The target is an EF-hand domain-containing protein.

Target sequence: MIKGRLKNGFDIILQDEAVDDFEVFEALCDLEGDDADMKQILFIYRRLLGKEQYEALKAYLTEKDGRISLTEMMEILEEILGMSNETKNS

Starting antibody Fv, with heavy and light chains each numbered sequentially: VH: DVQLKQSGSSLVQPSQSLSVTCTVSGFLFMTANIHWVRQSPGKGLEWLGVIKGLGETSYNAAFISRLSITKDNSKSQVFFKMNSLQARDTAIYYCARLKFSKLPGPAKSYWGQGTSVTVSS VL: DIQVTQTPSSLSASLGGKVTITCKTSQDINDRLAWYQHKPGKGPRLLIHYASILAPGIPSRFSGSGSGRDYSFSISNLEPEDIATYYCLQSGSPLTFGGGTKLEIK

Computed backbone of the complex, before any changes:
Amino acid sequence: MIKGRLKNGFDIILQDEAVDDFEVFEALCDLEGDDADMKQILFIYRRLLGKEQYEALKAYLTEKDGRISLTEMMEILEEILGMSNETKNS
Amino acid sequence: DVQLKQSGSSLVQPSQSLSVTCTVSGFLFMTANIHWVRQSPGKGLEWLGVIKGLGETSYNAAFISRLSITKDNSKSQVFFKMNSLQARDTAIYYCARLKFSKLPGPAKSYWGQGTSVTVSS
Amino acid sequence: DIQVTQTPSSLSASLGGKVTITCKTSQDINDRLAWYQHKPGKGPRLLIHYASILAPGIPSRFSGSGSGRDYSFSISNLEPEDIATYYCLQSGSPLTFGGGTKLEIK
């Protein structure tokens, strides 16, 4: 499992099964291309974090900001994806 | 920190092959599209090809007969090979992660340092 | 393949002035157009993507517009650091660069 803290202070855990998921891999490949779709963002979020963490992240943002920014959710996703690469430099 | 670090040959004899390795860090390599672009005095920037997350490649039609792009996910490396170089192929060769999207969030435009290739006559 | 025609091939302008560069495509590209700055000894720098969206950290004196097959890029209040070659890039698959515009400041 991968543990990390987002810049906004929220702690997350990525399970090995979530990062080793072919459907997540396919959705991430689709996000890289020209035809990226919001449905794939939602799918990736729910599969990477699981239902409990995903709902907790949304609640955290709502409590802090009074809303959930679409731009911030995209930035957070990039942050989460970056966590899977941090061990390659050690 | 995002890095695309290039290594490979820079002085090539006519009719020989160019090989450049691009080593990536700072983003998820396995799903990324990695592009190759060159800059030459006569034609400026030219897109050469891409390798996608599943390993599928797409090449510029003008280069398809002599270009090969492969990768090794375990090493986060992309391998660029171009055969049958001539003087007109003298250029700076770049690997890049290029991602453009209508969705909110920043575009990705990360470039290697470039490999200056001179084809001696 | 999509053809991209960038004009002019070169420009000369005064500091504090404004320049405009155009790119025309052989078919509708649905705003899949980016603008790059390229200086000798440096990698290409993204200025604008999706026709008009400013890249992070790029000053607002850079702007892009257009749709369909006709796109424009402008630099206002020209500064010495703007001396470079500028390229449009059709950013759909497969990618296609314009021929470039060399900007000089007199």

All structures and binding effects here come from computation, and none has been measured.

What happens if the starting design, our baseline, takes heavy Phe29→Leu + Asn33→Lys?

Result: a large predicted loss. Heavy Asn33 had rested against target Glu32 and made a backbone hydrogen bond to it, while heavy Phe29 grazed target Asn85. The variant cannot be placed reliably, so no new contacts explain the loss.

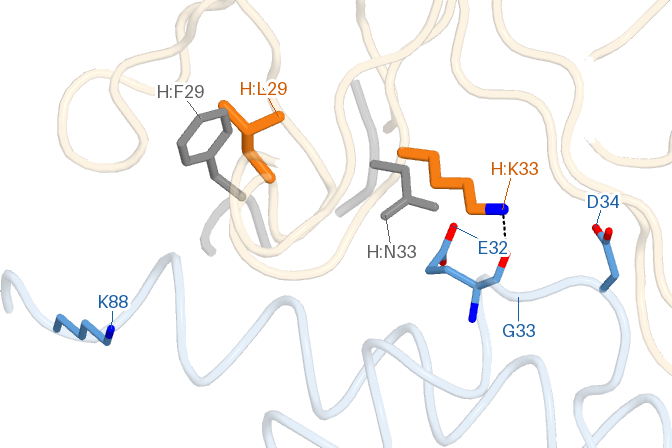
Heavy Asn33→Lys + Phe29→Leu near target Glu32, Gly33, Asp34 and Lys88, with old side chains gray, new ones orange and target residues blue. Throughout, dashed lines are the polar contacts of just the one model drawn; a bond that most other predictions lack is treated as absent in the text.

How about heavy Met30→Tyr + Pro104→Gln?

Result: the pair is predicted to be harmful. Heavy Met30 and Pro104 had made nonpolar contacts with target Phe25 and Leu70, respectively. Disturbing either could be costly, but the new binding arrangement is uncertain.

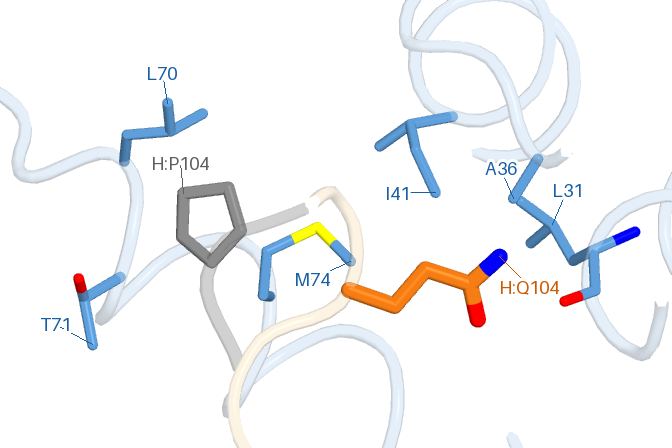
Heavy Pro104→Gln, overlaid on the baseline pose, near target Leu70, Thr71 and Met74.

What does heavy Lys108→Thr + light Arg32→Lys do?

Result: it is predicted to be harmless, with no real gain, and the baseline stays. Heavy Thr108 gives up the contact with target Glu78. Light Lys32 keeps the salt bridge to target Asp35 and adds one to Asp34, perhaps compensating.

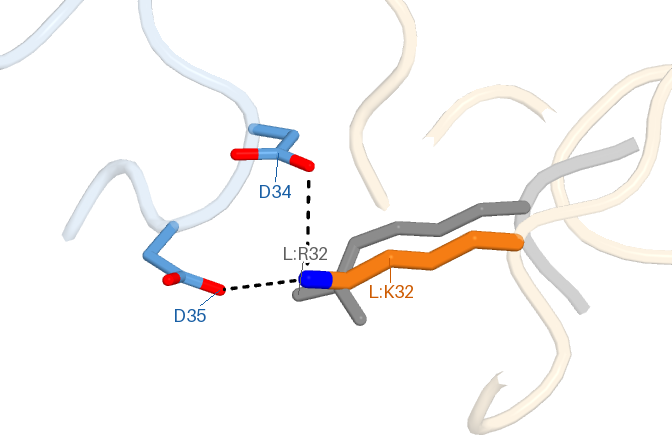
Light Arg32→Lys beside target Asp34 and Asp35.

What would you expect from heavy Leu28→Ile + Gly105→Leu?

Result: the modelled interaction gets weaker. Heavy Ile28 reaches beyond target Asn85 to Leu28, Leu81 and Ser84, and heavy Leu105 meets target Leu77 and Glu78. But the antibody shifts, breaking salt bridges from heavy Lys99 to target Glu78 and light Arg32 to target Asp35, which may outweigh the added packing.

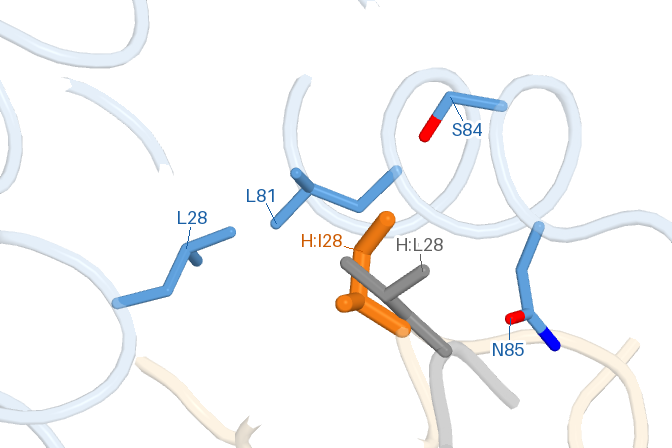
Heavy Leu28→Ile among target Leu28, Leu81, Ser84 and Asn85.

And from heavy Ala32→Ser + Gly53→Ser + Phe100→Asp + light Ser93→Thr?

Result: this variant is predicted to bind far more weakly. The original residues only brushed the target, and no dependable pose emerges. Heavy Asp100 might be repelled by the acidic surface around target Asp34, but this round cannot isolate a cause.

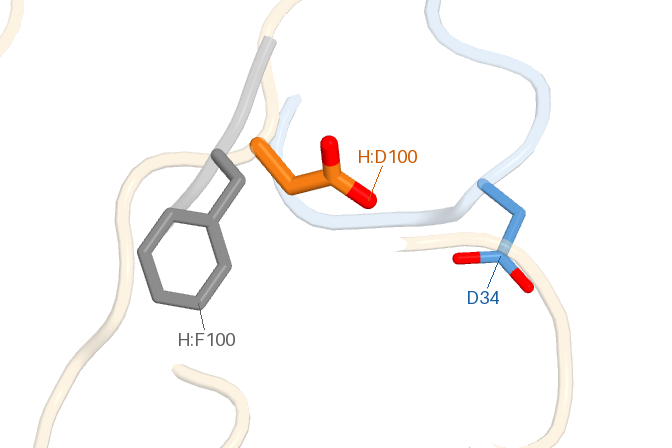
Heavy Phe100→Asp near target Asp34.

How does heavy Asn33→Arg + Pro106→Val + light Arg32→Lys fare?

Result: a predicted gain, and the new baseline. Heavy Arg33 stays against target Glu32, bringing positive charge to an acidic patch. Heavy Val106 finds hydrophobic target Met74, where proline had no stable partner. The salt bridge at light 32 moves from target Asp35 to Asp34, and that of heavy Lys99 from target Glu78 to Glu32. Any of these could contribute.

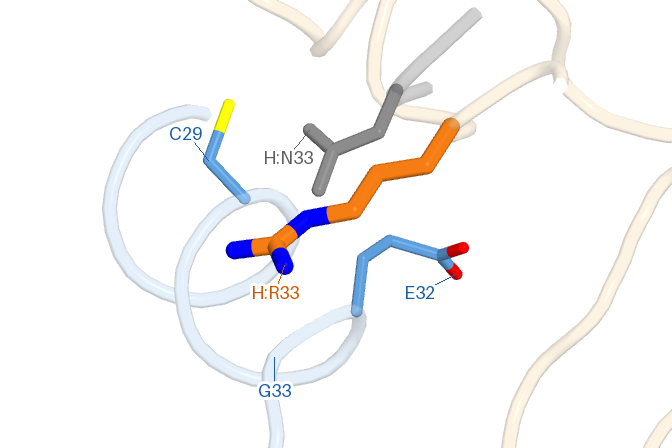
Heavy Asn33→Arg beside target Cys29, Glu32 and Gly33.

What follows from heavy Thr31→Asn + Leu103→Phe + Lys108→Arg?

Result: the design is predicted to bind more weakly. Heavy Asn31 keeps threonine's neighbors and adds a hydrogen bond to the target Leu28 backbone. Heavy Phe103 trades target Asp37 for Ala36, and heavy Arg108 still touches target Glu78. These contacts do not account for the loss.

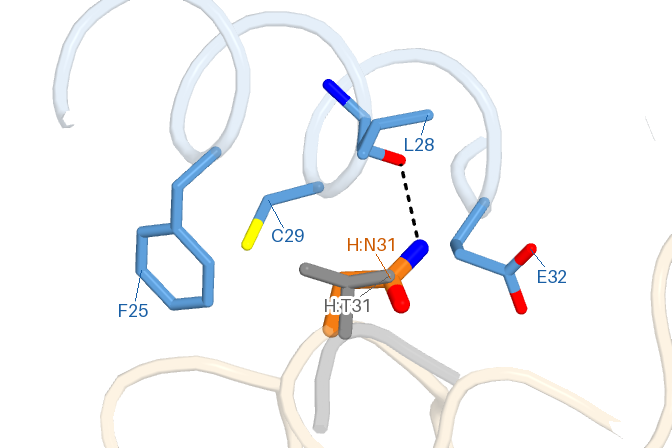
Heavy Thr31→Asn with target Phe25, Leu28, Cys29 and Glu32.

What about heavy Phe27→Met + Leu28→Gly + Gly55→Asp + Lys99→Arg?

Result: the modelled interaction gets stronger, and all four substitutions join the baseline. Heavy Arg99 bridges target Glu32 and Glu78, where lysine paired only with Glu32, plausibly because arginine's broad charged tip can span both. Heavy Gly28 exchanges packing against target Leu81 and Asn85 for a backbone hydrogen bond to Glu78. Heavy Met27 also gains contact with that glutamate, while heavy Asp55 has no lasting partner.

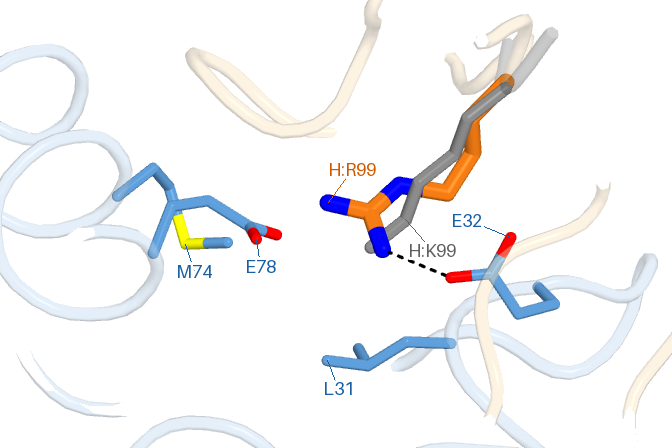
Heavy Lys99→Arg among target Leu31, Glu32, Met74 and Glu78.

Where does heavy Arg33→Ser + Leu103→Pro + Pro104→Asn lead?

Result: to a large predicted loss. Heavy Ser33 still hydrogen-bonds to target Glu32, but heavy Pro103 leaves target Ala36, Asp37 and Met38, and heavy Asn104 scarcely reaches target Leu70. Heavy Arg99 also loses its salt bridges, and new contacts elsewhere apparently cannot compensate.

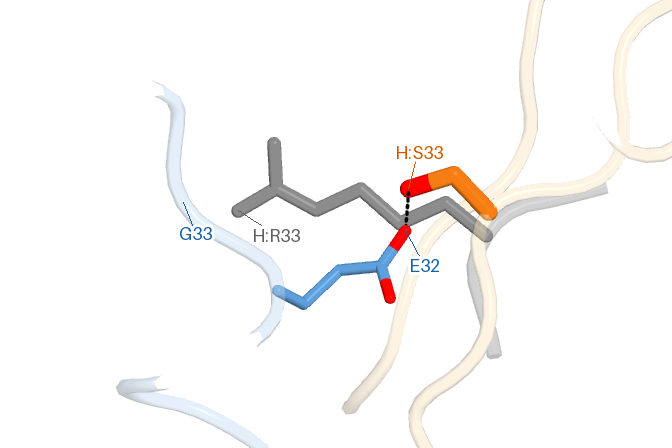
Heavy Arg33→Ser beside target Glu32 and Gly33.

How would you judge heavy Met27→Ser + Gly28→Tyr + Thr31→Met + Gly105→Trp?

Result: the set is predicted to be very harmful. Heavy Ser27 and Met31 keep the earlier partners. Heavy Tyr28 lies against target Leu28 and Leu81 but lacks glycine's bond to target Glu78, which also loses its bridge to heavy Arg99. Heavy Trp105 takes over target Leu70 from heavy Pro104, suggesting that added bulk displaces existing contacts.

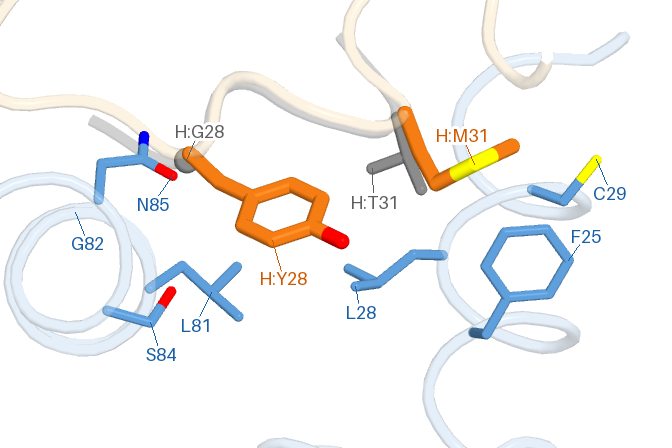
Heavy Gly28→Tyr + Thr31→Met near target Phe25, Leu28, Cys29 and Leu81.

What comes of heavy Met30→Arg + Gly53→Ala?

Result: the design is predicted to bind more tightly and becomes the baseline. Heavy Arg30 only skims target Phe25, where methionine had packed, but heavy Ala53 now meets that ring, a natural partner for a methyl group. Heavy Phe29 also gains a backbone hydrogen bond to target Asn85. Either substitution could be responsible.

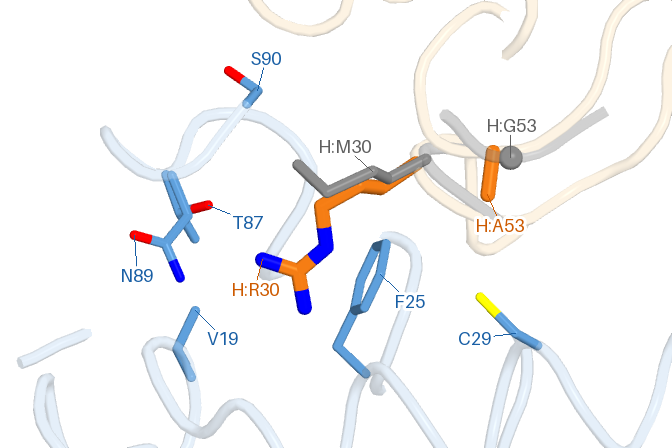
Heavy Met30→Arg + Gly53→Ala near target Val19, Phe25, Cys29 and Asn89.

What is the effect of heavy Gly28→Leu + Ala32→Arg + Leu54→Lys?

Result: the modelled interaction gets much weaker. Heavy Arg32 gains salt bridges to target Glu32 and Glu78, and heavy Lys54 stays on target Phe25. However, heavy Leu28 loses the backbone bond to Glu78, heavy Ala53 leaves Phe25, and heavy Arg30 approaches the like-charged target Lys88. Extra salt bridges seem insufficient to offset this.

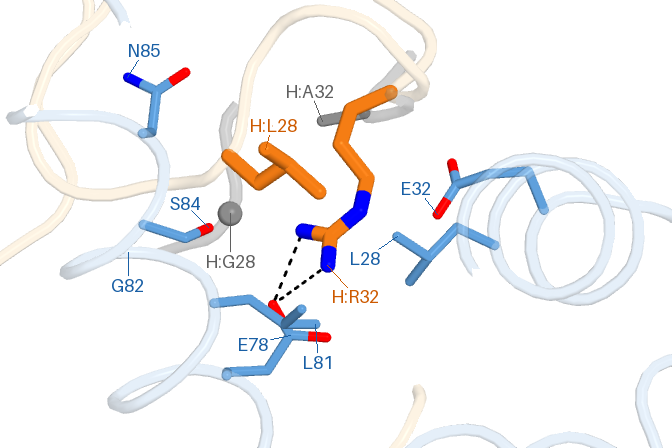
Heavy Gly28→Leu + Ala32→Arg near target Leu28, Glu32, Glu78 and Leu81.

And heavy Gly28→Thr + Ala53→Tyr + light Lys32→Asn?

Result: a large predicted loss. Heavy Thr28 lacks the backbone bond to target Glu78, and neutral light Asn32 cannot keep the salt bridge to target Asp34. Heavy Tyr53, perhaps too bulky for alanine's place, meets target Cys29 instead of Phe25, which heavy Leu54 also leaves.

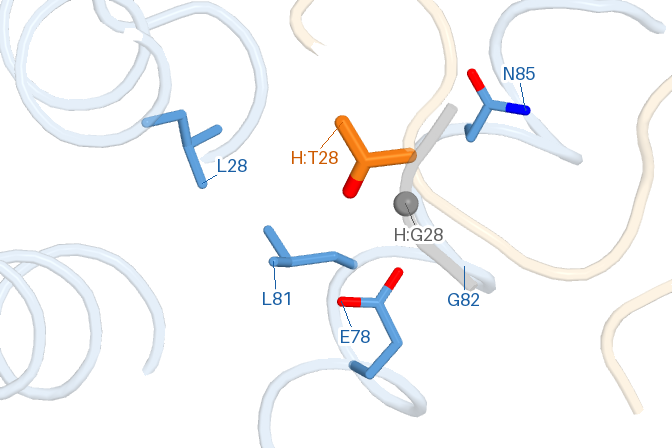
Heavy Gly28→Thr among target Leu28, Glu78, Leu81 and Asn85.

What happens with heavy Phe29→Asn + Arg30→Val + Arg33→Asn?

Result: the variant is predicted to bind much more weakly. Heavy Asn33 keeps the hydrogen bond to target Glu32 but not the packing, and heavy position 30 remains peripheral. Heavy positions 27 to 29 lose their backbone bonds to target Glu78 and Asn85, probably loosening the loop.

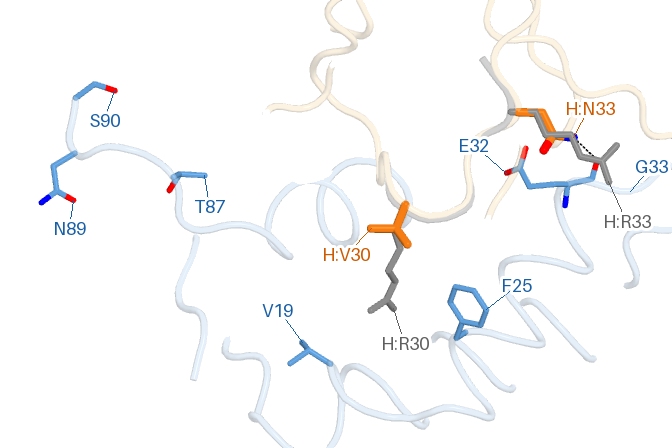
Heavy Arg33→Asn + Arg30→Val near target Val19, Phe25, Glu32 and Gly33.

How about heavy Thr31→Phe + Arg33→Gly + Val106→Ile + light Lys32→Met?

Result: this round is predicted to be strongly harmful. Heavy Phe31 loses target Phe25 and Cys29 while reaching Glu32 and Leu81. Heavy Gly33 has no side chain to lay against target Glu32, and heavy Ile106 only grazes target Met74. Salt bridges from light 32 to target Asp34 and heavy Arg99 to target Glu78 vanish, so the damage is probably shared.

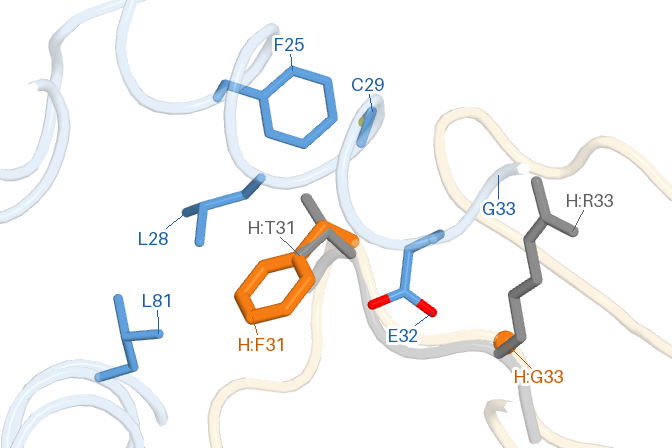
Heavy Thr31→Phe + Arg33→Gly near target Phe25, Leu28, Cys29 and Glu32.

What do you expect of heavy Arg33→Tyr + Gly105→Phe?

Result: predicted binding is about unchanged, and the baseline stays. Heavy Tyr33 still lies against target Glu32, though without the hydrogen bond. Heavy Phe105 covers target Met38, Leu70 and Met74, while heavy Leu103 and Pro104 release the first two, apparently an even trade.

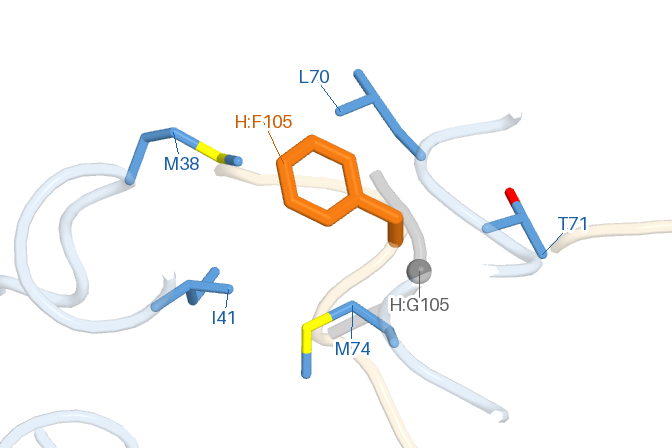
Heavy Gly105→Phe among target Met38, Ile41, Leu70 and Met74.

What does heavy Gly28→Leu + Val106→Pro do?

Result: the modelled interaction gets weaker. Heavy Leu28 swaps the backbone bond to target Glu78 for packing against target Leu28, Leu81 and Asn85. Heavy Pro106 meets target Glu75 instead of Met74. Heavy Arg33 and Arg99 lose polar bonds to target Glu32, suggesting that the disturbance spreads.

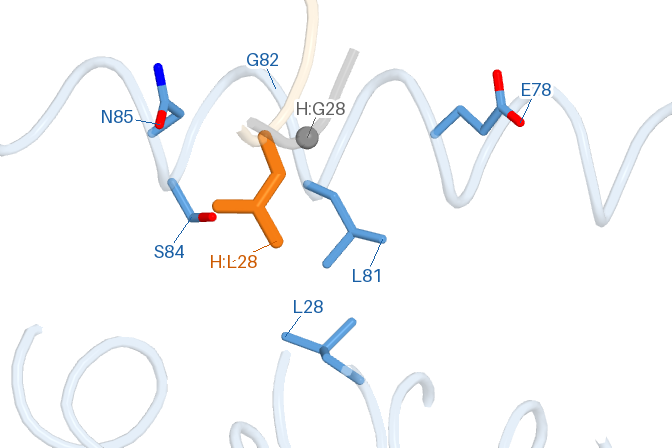
Heavy Gly28→Leu among target Leu28, Glu78, Leu81 and Asn85.

The best design is predicted to bind far more tightly than the start. It carries heavy Phe27→Met + Leu28→Gly + Met30→Arg + Asn33→Arg + Gly53→Ala + Gly55→Asp + Lys99→Arg + Pro106→Val + light Arg32→Lys.

Its sequence: VH: DVQLKQSGSSLVQPSQSLSVTCTVSGMGFRTARIHWVRQSPGKGLEWLGVIKALDETSYNAAFISRLSITKDNSKSQVFFKMNSLQARDTAIYYCARLRFSKLPGVAKSYWGQGTSVTVSS VL: DIQVTQTPSSLSASLGGKVTITCKTSQDINDKLAWYQHKPGKGPRLLIHYASILAPGIPSRFSGSGSGRDYSFSISNLEPEDIATYYCLQSGSPLTFGGGTKLEIK

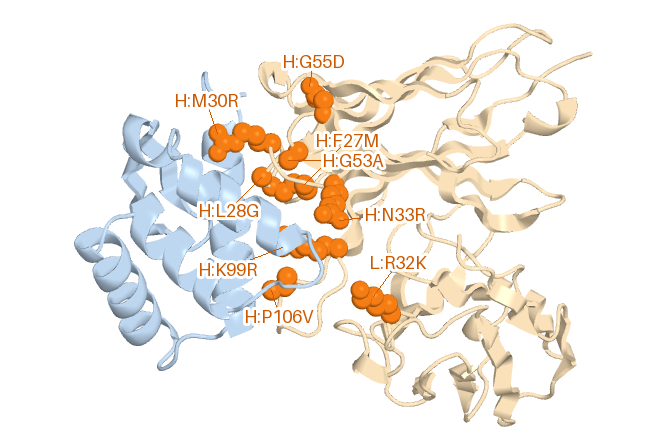
The final complex, with the target pale blue, the binder pale orange and side chains that differ from the start as orange spheres.

So what does this target want? Since substitutions came in groups, preferences at single positions are inferences. The predictions favor positive side chains facing its acids: heavy Arg97 and Arg99 at target Glu32, heavy Arg99 and Lys108 at target Glu78, and light Lys32 at target Asp34. Heavy 33 appears to suit a large side chain against target Glu32, either arginine or possibly tyrosine.

They also favor glycine at heavy 28, within a stretch whose backbone bonds to target Glu78 and Asn85. Modest, uncharged side chains supply the packing: heavy Thr31, Ala53 and Leu54 around target Phe25, and heavy Leu103, Pro104 and Val106 against target Met38, Leu70 and Met74.

The predictions discourage replacing heavy Gly28 or Thr31, putting a polar amide at heavy 104, and adding bulk or charge at the expense of the existing backbone bonds and salt bridges.